The target is PTS sugar transporter subunit IIA from Mammaliicoccus.

Target sequence: MKSRIKNIYPELEILDAFSIYDISESFLKSHGVDYILSTVPVEGFSVPTIEVSPFLNKDDRNKINEMINDYRERYISSFKTVGPSLKDVIPEEHIETHVKAGSRNEAIQKSVAMLVNSNHVNAQYGTDIMMHLDKFGPYMVIGPNIALLHSNFENVNVPVSMSITHFEDGIDFGHDRFDPVKVVITLATSQPQIHLNALGQLSQIIMDEDARAELMKGEKAVIRQLIKKASQSEESV

Starting binder: MSKEERREEAKEYFRAFFMAVLEILSENGVNITEEDVEELEKMIDRLEFDEKPRKVLYGPLMKFLQQLIEQKAR

Modelled complex:
Amino acid sequence: MKSRIKNIYPELEILDAFSIYDISESFLKSHGVDYILSTVPVEGFSVPTIEVSPFLNKDDRNKINEMINDYRERYISSFKTVGPSLKDVIPEEHIETHVKAGSRNEAIQKSVAMLVNSNHVNAQYGTDIMMHLDKFGPYMVIGPNIALLHSNFENVNVPVSMSITHFEDGIDFGHDRFDPVKVVITLATSQPQIHLNALGQLSQIIMDEDARAELMKGEKAVIRQLIKKASQSEESV
Amino acid sequence: MSKEERREEAKEYFRAFFMAVLEILSENGVNITEEDVEELEKMIDRLEFDEKPRKVLYGPLMKFLQQLIEQKAR
């Protein structure tokens, strides 16, 4: 059964096959066991048990699929409740639209300026970004037409801060495929931590084709609504 | 645009975004190795993307990132 499960569900880490009398709570905890798959009724353990037949028929596979989906949702929810939400790290004063810039460096300076004005970063933060792009190329351009700017913690004065800048005209960053850049997102975080909750919420906007199209329109109220909606993704918990 | 093109575009944004997350971790003193980058790429390659926005299941990815923060910081 162990080999059959691994062939069907290679994404699962299968620790071992045991008699129910060999399993203890200390074993479950010390090995990070998330679920027990059993061919017999099993009760009294701190982790969920899924009863399946040795043949892994369609009903058994449905139970395993539900287990995987439930685990994924519980695990995502646990991470999403840690740290500030996206709306908490992008205040209204860090959103500007229809900004004019004639060059990459001007665009970077204007995008970082919101964080400098809030005293969340020192002015050198923007200079460091420009130097890294000069040295390594336009690697901070993450897709059509979005750049995600970041640098080290040395010039960051708060645990986390972000800005969104929409440019009236597209800005060439030198990327072969993704230029021109219309939206610049600037991230600042201090050592040693990164706030995965807010970053996970931001990724939902970045991956969403419709949300990206709304960002490109550059309407501040719409951008604020996108941020609010992404910050509420934890509601599905 | 075809379903395949939309799915590949979403995957490209997802990859680029989480590669940027590893860069930010490295900038903040987390020791990111080539093996860590390879593991991230493998996790992303296993994810199924849809043509429409929906929650991408990335619990294992977030666990990986949290472990990097907890185990390799300082």
């Amino acid at each position: 059964m162990k080999s059959r499960i691994k062939n069907i569900y290679p994404e699962l880490e299968i620790l071992d096959a045991f008699s129910i009398y060999d399993i203890s709570e200390s074993f479950l905890k010390s090995h990070g066991v998330d679920y027990i798959l059993s061919t017999v009724p099993v009760e009294g353990f701190s982790v969920p048990t899924i009863e399946v037949s040795p043949f892994l028929n369609k009903d058994d596979r449905n139970k395993i699929n539900e287990m995987i989906n439930d685990y994924r949702e519980r695990y995502i929810s646990s991470f999403k409740t840690v740290g500030p939400s996206l709306k908490d790290v992008i205040p209204e004063e860090h959103i500007e639209t229809h900004v004019k810039a004639g060059s990459r460096n001007e665009a970077i300076q204007k995008s970082v300026a919101m964080l400098v004005n809030s005293n969340h970063v020192n002015a050198q933060y923007g200079t460091d970004i420009m130097m890294h792009l000069d040295k390594f190329g336009p690697y901070m351009v993450i897709g059509p037409n979005i750049a995600l700017l970041h640098s080290n913690f040395e010039n960051v004065n708060v645990p986390v801060s972000m800005s969104i800048t929409h440019f009236e005209d597209g800005i060439d960053f030198g990327h072969d495929r993704f230029d021109p850049v219309k939206v610049v997102i600037t991230l600042a975080t201090s050592q040693p931590q990164i706030h995965l909750n807010a970053l996970g919420q931001l990724s939902q906007i970045i991956m969403d084709e419709d949300a990206r199209a709304e960002l490109m329109k550059g309407e501040k109220a719409v951008i604020r609504q996108l941020i609010k909606k992404a910050s509420q993704s934890e509601e599905s918990v | 645009m075809s379903k395949e093109e939309r799915r590949e575009e979403a995957k490209e944004y997802f990859r680029a975004f989480f590669m940027a997350v590893l860069e930010i971790l490295s900038e903040n003193g987390v020791n990111i190795t080539e093996e860590d980058v390879e593991e991230l790429e493998k996790m992303i390659d296993r994810l199924e993307f849809d043509e429409k926005p929906r929650k991408v299941l990335y619990g294992p990815l977030m666990k990986f990132l949290q472990q990097l923060i907890e185990q390799k910081a300082r």

All structures and binding effects here are predictions, not measurements, and may be mistaken.

## Variant 1

Q: The binder's A16 rests on target I142, and its G59 grazes target Y75. Do A to G at position 16 and G to K at position 59 enhance binding?

A: Yes, they enhance predicted binding, and this variant becomes the parent for further edits. G16 only brushes target I142, and K59 has no stable partner. Binder F17 now reaches target I142, and binder Y13 target I146, perhaps because glycine makes room.

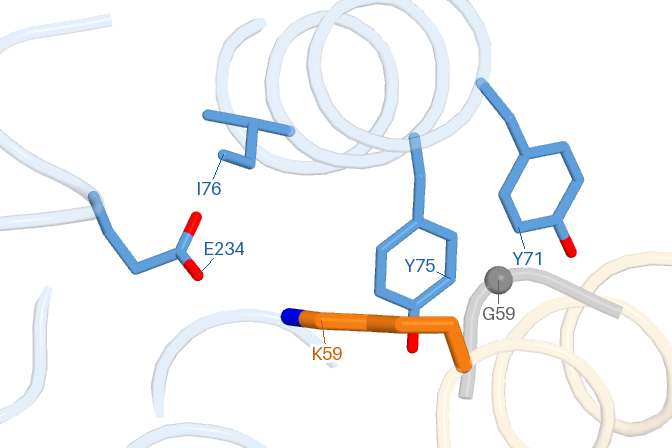
G to K at position 59 near target Y75 and E234, with the old residue gray, the new orange and the target's blue. Throughout, dashed lines are the polar contacts of just the one model drawn; a bond that most other predictions lack is treated as absent in the text.

## Variant 2

Q: Binder P53 brushes target M207, while binder L57 has no lasting contact. Do P to D at position 53 and L to R at position 57 make a weaker binder?

A: No, predicted binding is about unchanged, so the parent stays. R57 forms a salt bridge with target E13, possibly offset by binder R54 no longer packing against target D208.

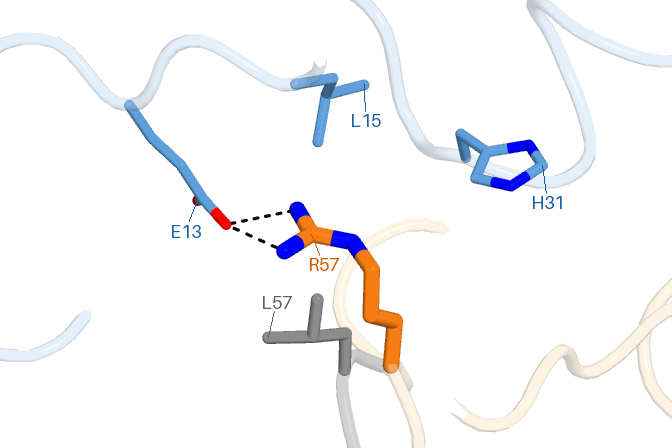
L to R at position 57 near target E13, with the old binder overlaid on the new pose.

## Variant 3

Q: Binder R6 and E12 form salt bridges with target E209 and R177, respectively. With R to A at position 6 and E to V at position 12, is binding tightened or loosened?

A: Seemingly neither in the prediction, and the parent is kept. Both bridges vanish, though V12 retains a contact with target F178. These charge pairs appear dispensable.

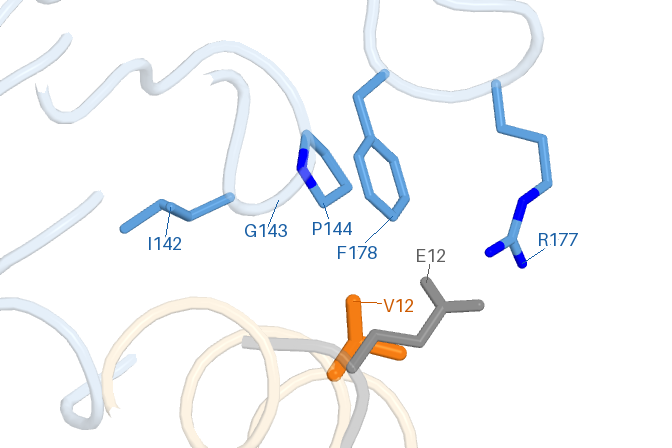
E to V at position 12 beside target R177 and F178.

## Variant 4

Q: Binder F18 lies against target S203 and M207, while binder P60 has no regular partner. Would F to E at position 18 and P to E at position 60 leave binding unaffected?

A: Yes, essentially unaffected as modelled, and the parent stands. Neither glutamate engages the target. The binder shifts and its F17 meets target I206, which may compensate.

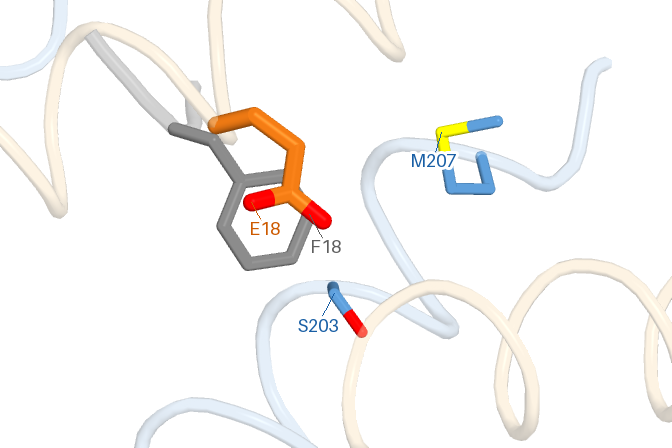
F to E at position 18 beside target S203 and M207.

## Variant 5

Q: Binder E27 hydrogen-bonds to target H150 and the S151 backbone, while binder K59 is unengaged. Do E to D at position 27 and K to Q at position 59 disrupt association?

A: No, computed association is about the same, and neither edit is kept. The shorter D27 loses the S151 bond but holds H150, which may suffice. The Q59 backbone bonds to target Y75.

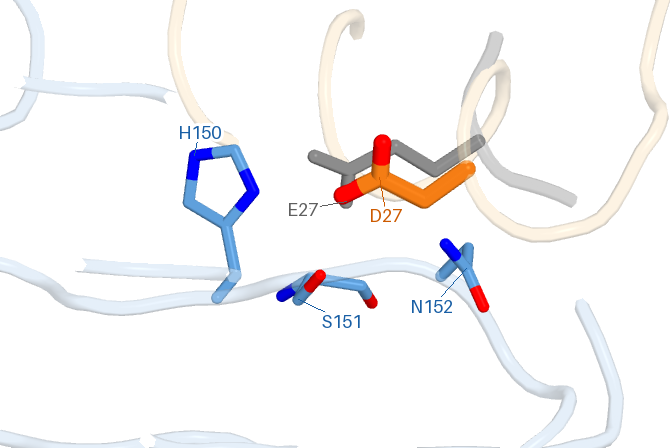
E to D at position 27 beside target H150, S151 and N152.

## Variant 6

Q: Binder G16 grazes target I142, and binder I24 sits on target H150 and L187. How would G to L at position 16 and I to L at position 24 change the interaction?

A: The prediction suggests little change, so the parent remains. L16 covers target I142 and F178, while L24 moves to target T189. Salt bridges to target E209 and R212 disappear, perhaps cancelling the added packing.

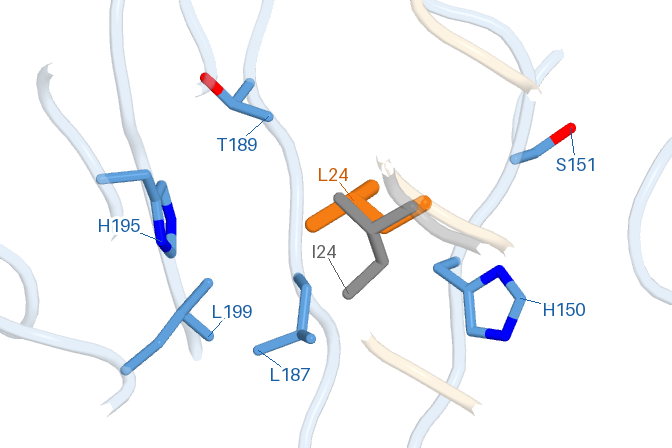
I to L at position 24 among target H150, L187 and T189.

## Variant 7

Q: Binder Y13 nestles among target G143, P144, I146, I206 and R212, hydrogen-bonding to the P144 backbone. Binder R54 pairs with target D210. Do Y to G at position 13 and R to E at position 54 enhance binding?

A: No, they reduce predicted binding and are dropped. The pose moves, G13 hardly reaches the target, and E54 sits near target D208. Losing the ring and bringing like charges together could both contribute.

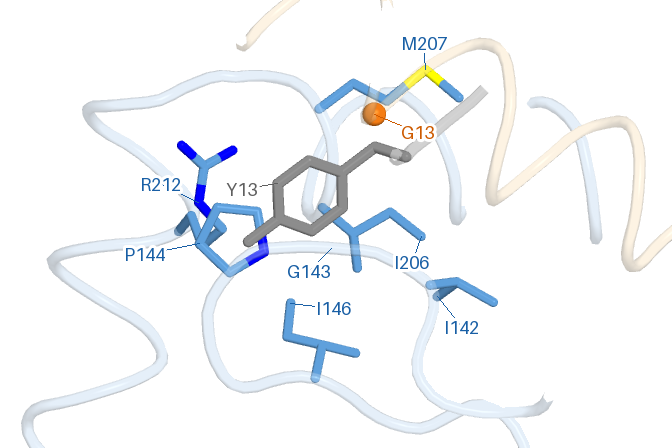
Y to G at position 13 among target P144, I146, I206 and R212.

## Variant 8

Q: Binder F17 occupies a hydrophobic patch including target L148, L199 and L202, and binder E27 bonds to target H150. Do F to M at position 17 and E to D at position 27 make a weaker binder?

A: No, a stronger one is predicted, and it becomes the parent. M17 touches target L199, L202, S203 and I206, while D27 touches target H132 and N152. Flexible methionine may fit better than a rigid ring, although neither edit is tested alone.

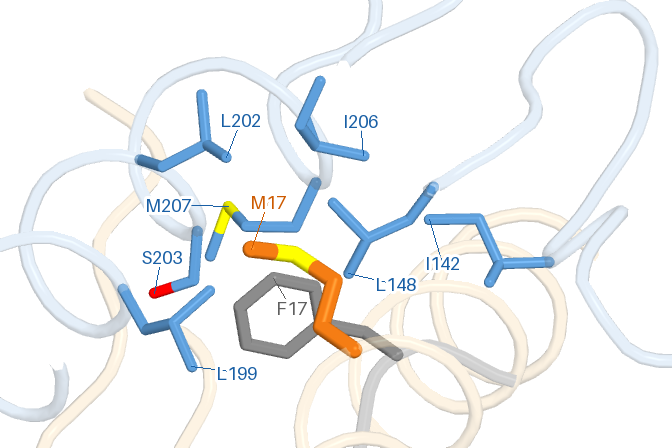
F to M at position 17 among target L199, L202 and I206.

## Variant 9

Q: Binder F14 touches target S203. Binder N28 lies against target N152 and F153, hydrogen-bonding to the latter's backbone. With F to Y at position 14 and N to A at position 28, is binding tightened or loosened?

A: Greatly loosened, by the look of the prediction, so the parent stays. Y14 meets target M207, and A28 meets target P192. Alanine's side chain cannot hydrogen-bond, which plausibly explains part of the loss.

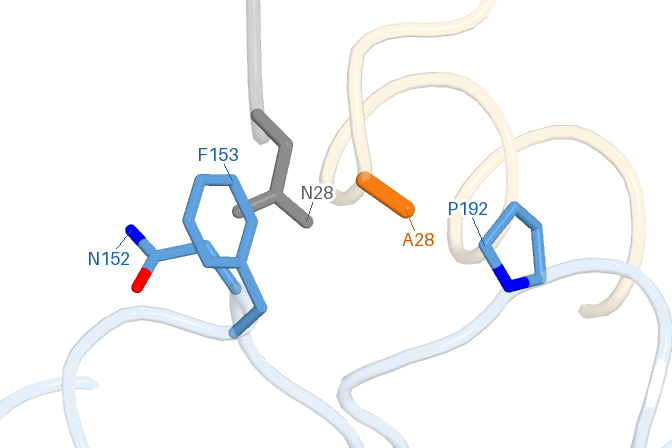
N to A at position 28 near target N152, F153 and P192.

## Variant 10

Q: Binder L57 contacts target V237, and binder Y58 covers target G200 and Q204. Would L to I at position 57 and Y to L at position 58 leave binding unaffected?

A: No, predicted binding drops sharply, and both edits are discarded. I57 disengages, and L58 keeps only G200. A flat ring may suit the open surface at this glycine, and beta-branched isoleucine may strain the binder's helix.

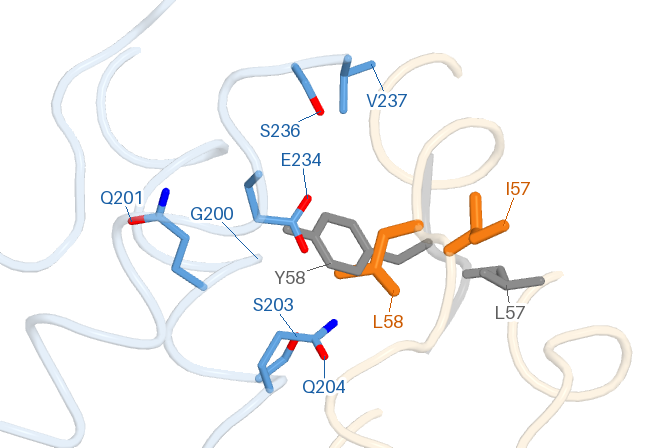
L to I at position 57 and Y to L at position 58 near target G200, Q204 and V237.

## Variant 11

Q: Binder A10 touches target M207, while binder A73 has no consistent contact. Do A to L at position 10 and A to L at position 73 disrupt association?

A: No, modelled association is promoted, giving a new parent. L10 stays on M207, and L73 reaches target P192. The larger side chains probably bury more nonpolar surface.

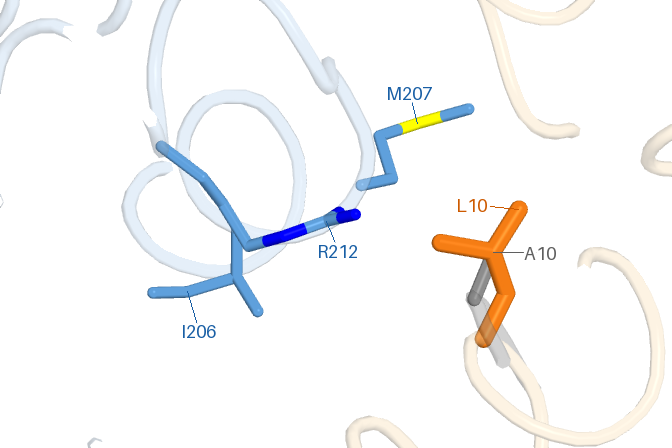
A to L at position 10 beside target M207.

## Variant 12

Q: Binder I24 fits among target H150, F153, L187 and T189, while binder R54 skims target M207 and D208. How would I to M at position 24 and R to Y at position 54 change the interaction?

A: They are predicted to weaken it, so the parent is retained. Y54 gains packing against target Q204 and M207, but M24 loses F153. Binder F14 and F18 also leave target S203, suggesting a poorer fit along the first helix.

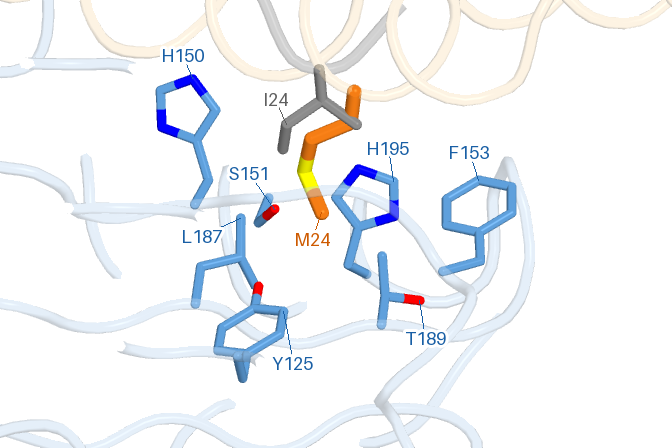
I to M at position 24 among target H150, F153 and L187.

## Variant 13

Q: Binder L25 leans on target P192, while binder K52 lacks a steady partner. Do L to H at position 25 and K to R at position 52 enhance binding?

A: No, they reduce computed binding and are left behind. H25 adds a hydrogen bond to the P192 backbone, and R52 stays unengaged. Burying polar histidine may cost more than that bond returns.

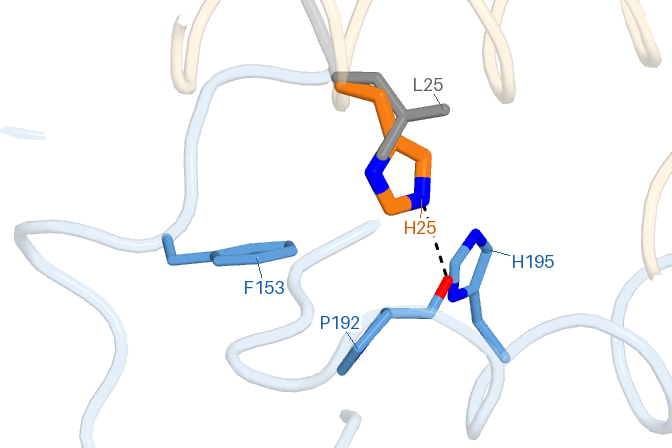
L to H at position 25 beside target P192.

## Variant 14

Q: Binder N28 bonds to the backbone of target F153, and binder E70 grazes target Q193. Do N to D at position 28 and E to Y at position 70 make a weaker binder?

A: Yes, far weaker in the prediction, so the parent stands. D28 keeps asparagine's contacts, and Y70 finds no stable partner, so contacts at these positions hardly explain the drop. Partly burying a charge may be costly, as may the third helix's lost contacts with target Y75 and I76.

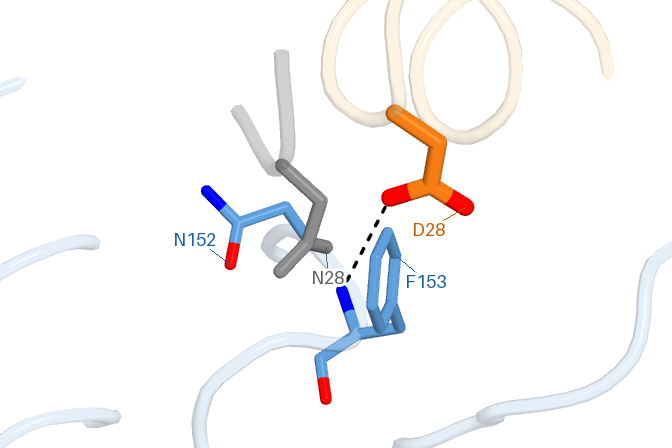
N to D at position 28 beside target N152 and F153.

## Variant 15

Q: Binder L10 and V56 both touch target M207. With L to I at position 10 and V to Y at position 56, is binding tightened or loosened?

A: Tightened, going by the prediction, and this variant becomes the parent. I10 holds M207, while Y56 reaches target S233 and V237 and hydrogen-bonds to the S233 backbone. Tyrosine's length and hydroxyl may give the binder's loop an extra anchor.

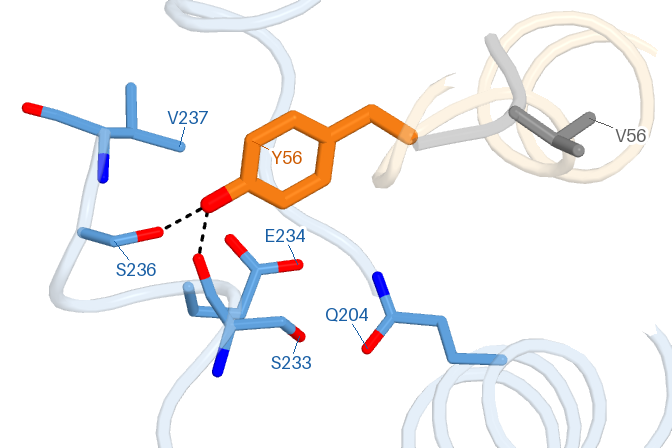
V to Y at position 56 near target S233 and V237, with the old binder overlaid on the new pose.

## Variant 16

Q: Binder D27 touches target N152, and binder I69 rests on target P192 and Q193. Would D to N at position 27 and I to W at position 69 leave binding unaffected?

A: No, predicted binding falls steeply, and the parent stays. Both positions keep their partners, and W69 adds target Y75. However, the pose shifts and binder F14, M17 and F18 each lose packing, perhaps because bulky tryptophan displaces the helices.

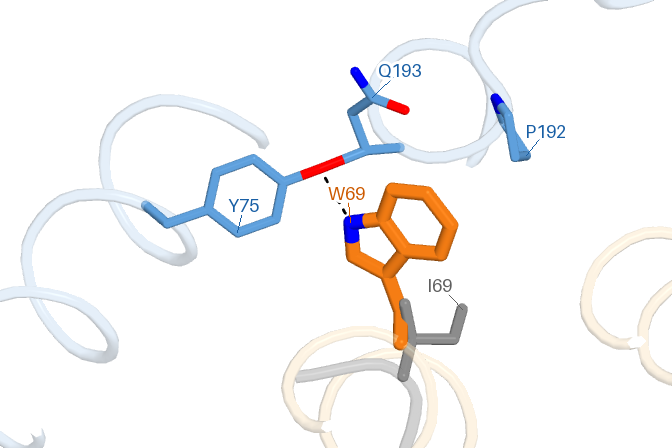
I to W at position 69 near target Y75, P192 and Q193, with the old binder overlaid on the new pose.

## What the target wants

Variant 15 is the best design, with far better predicted binding than the start. It carries I10, G16, M17, D27, Y56, K59 and L73.

Final binder: MSKEERREEIKEYFRGMFMAVLEILSDNGVNITEEDVEELEKMIDRLEFDEKPRKYLYKPLMKFLQQLIEQKLR

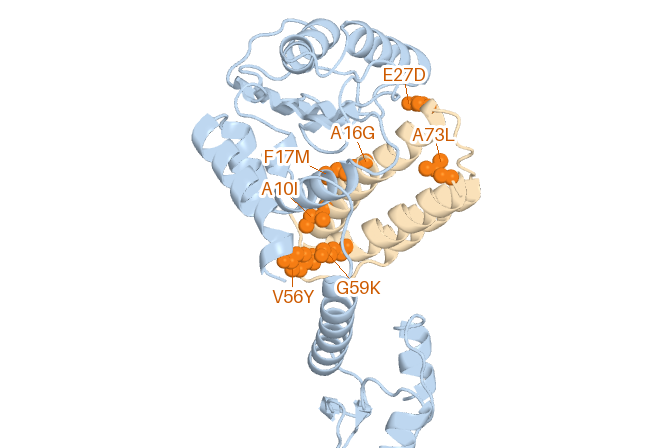
The final complex, with the target pale blue, the binder pale orange and side chains that differ from the start as orange spheres.

Because the edits come in pairs, preferences at single positions are inferred. On the binder's first helix, the predictions favor tyrosine at 13 against target P144, a flexible hydrophobic residue at 17 against target L199 and L202, branched nonpolar residues at 24 and 25, and a neutral amide at 28 for the backbone of target F153.

Around that core, they favor larger aliphatic residues at binder positions 10 and 73, against target M207 and P192, and tyrosines at 56 and 58, against target S233 and G200. Salt bridges from binder positions 6 and 12 seem optional.

The predictions argue against removing the rings at binder positions 13 and 58, or placing alanine or an acid at 28, histidine at 25, tryptophan at 69, or an acid beside target D208.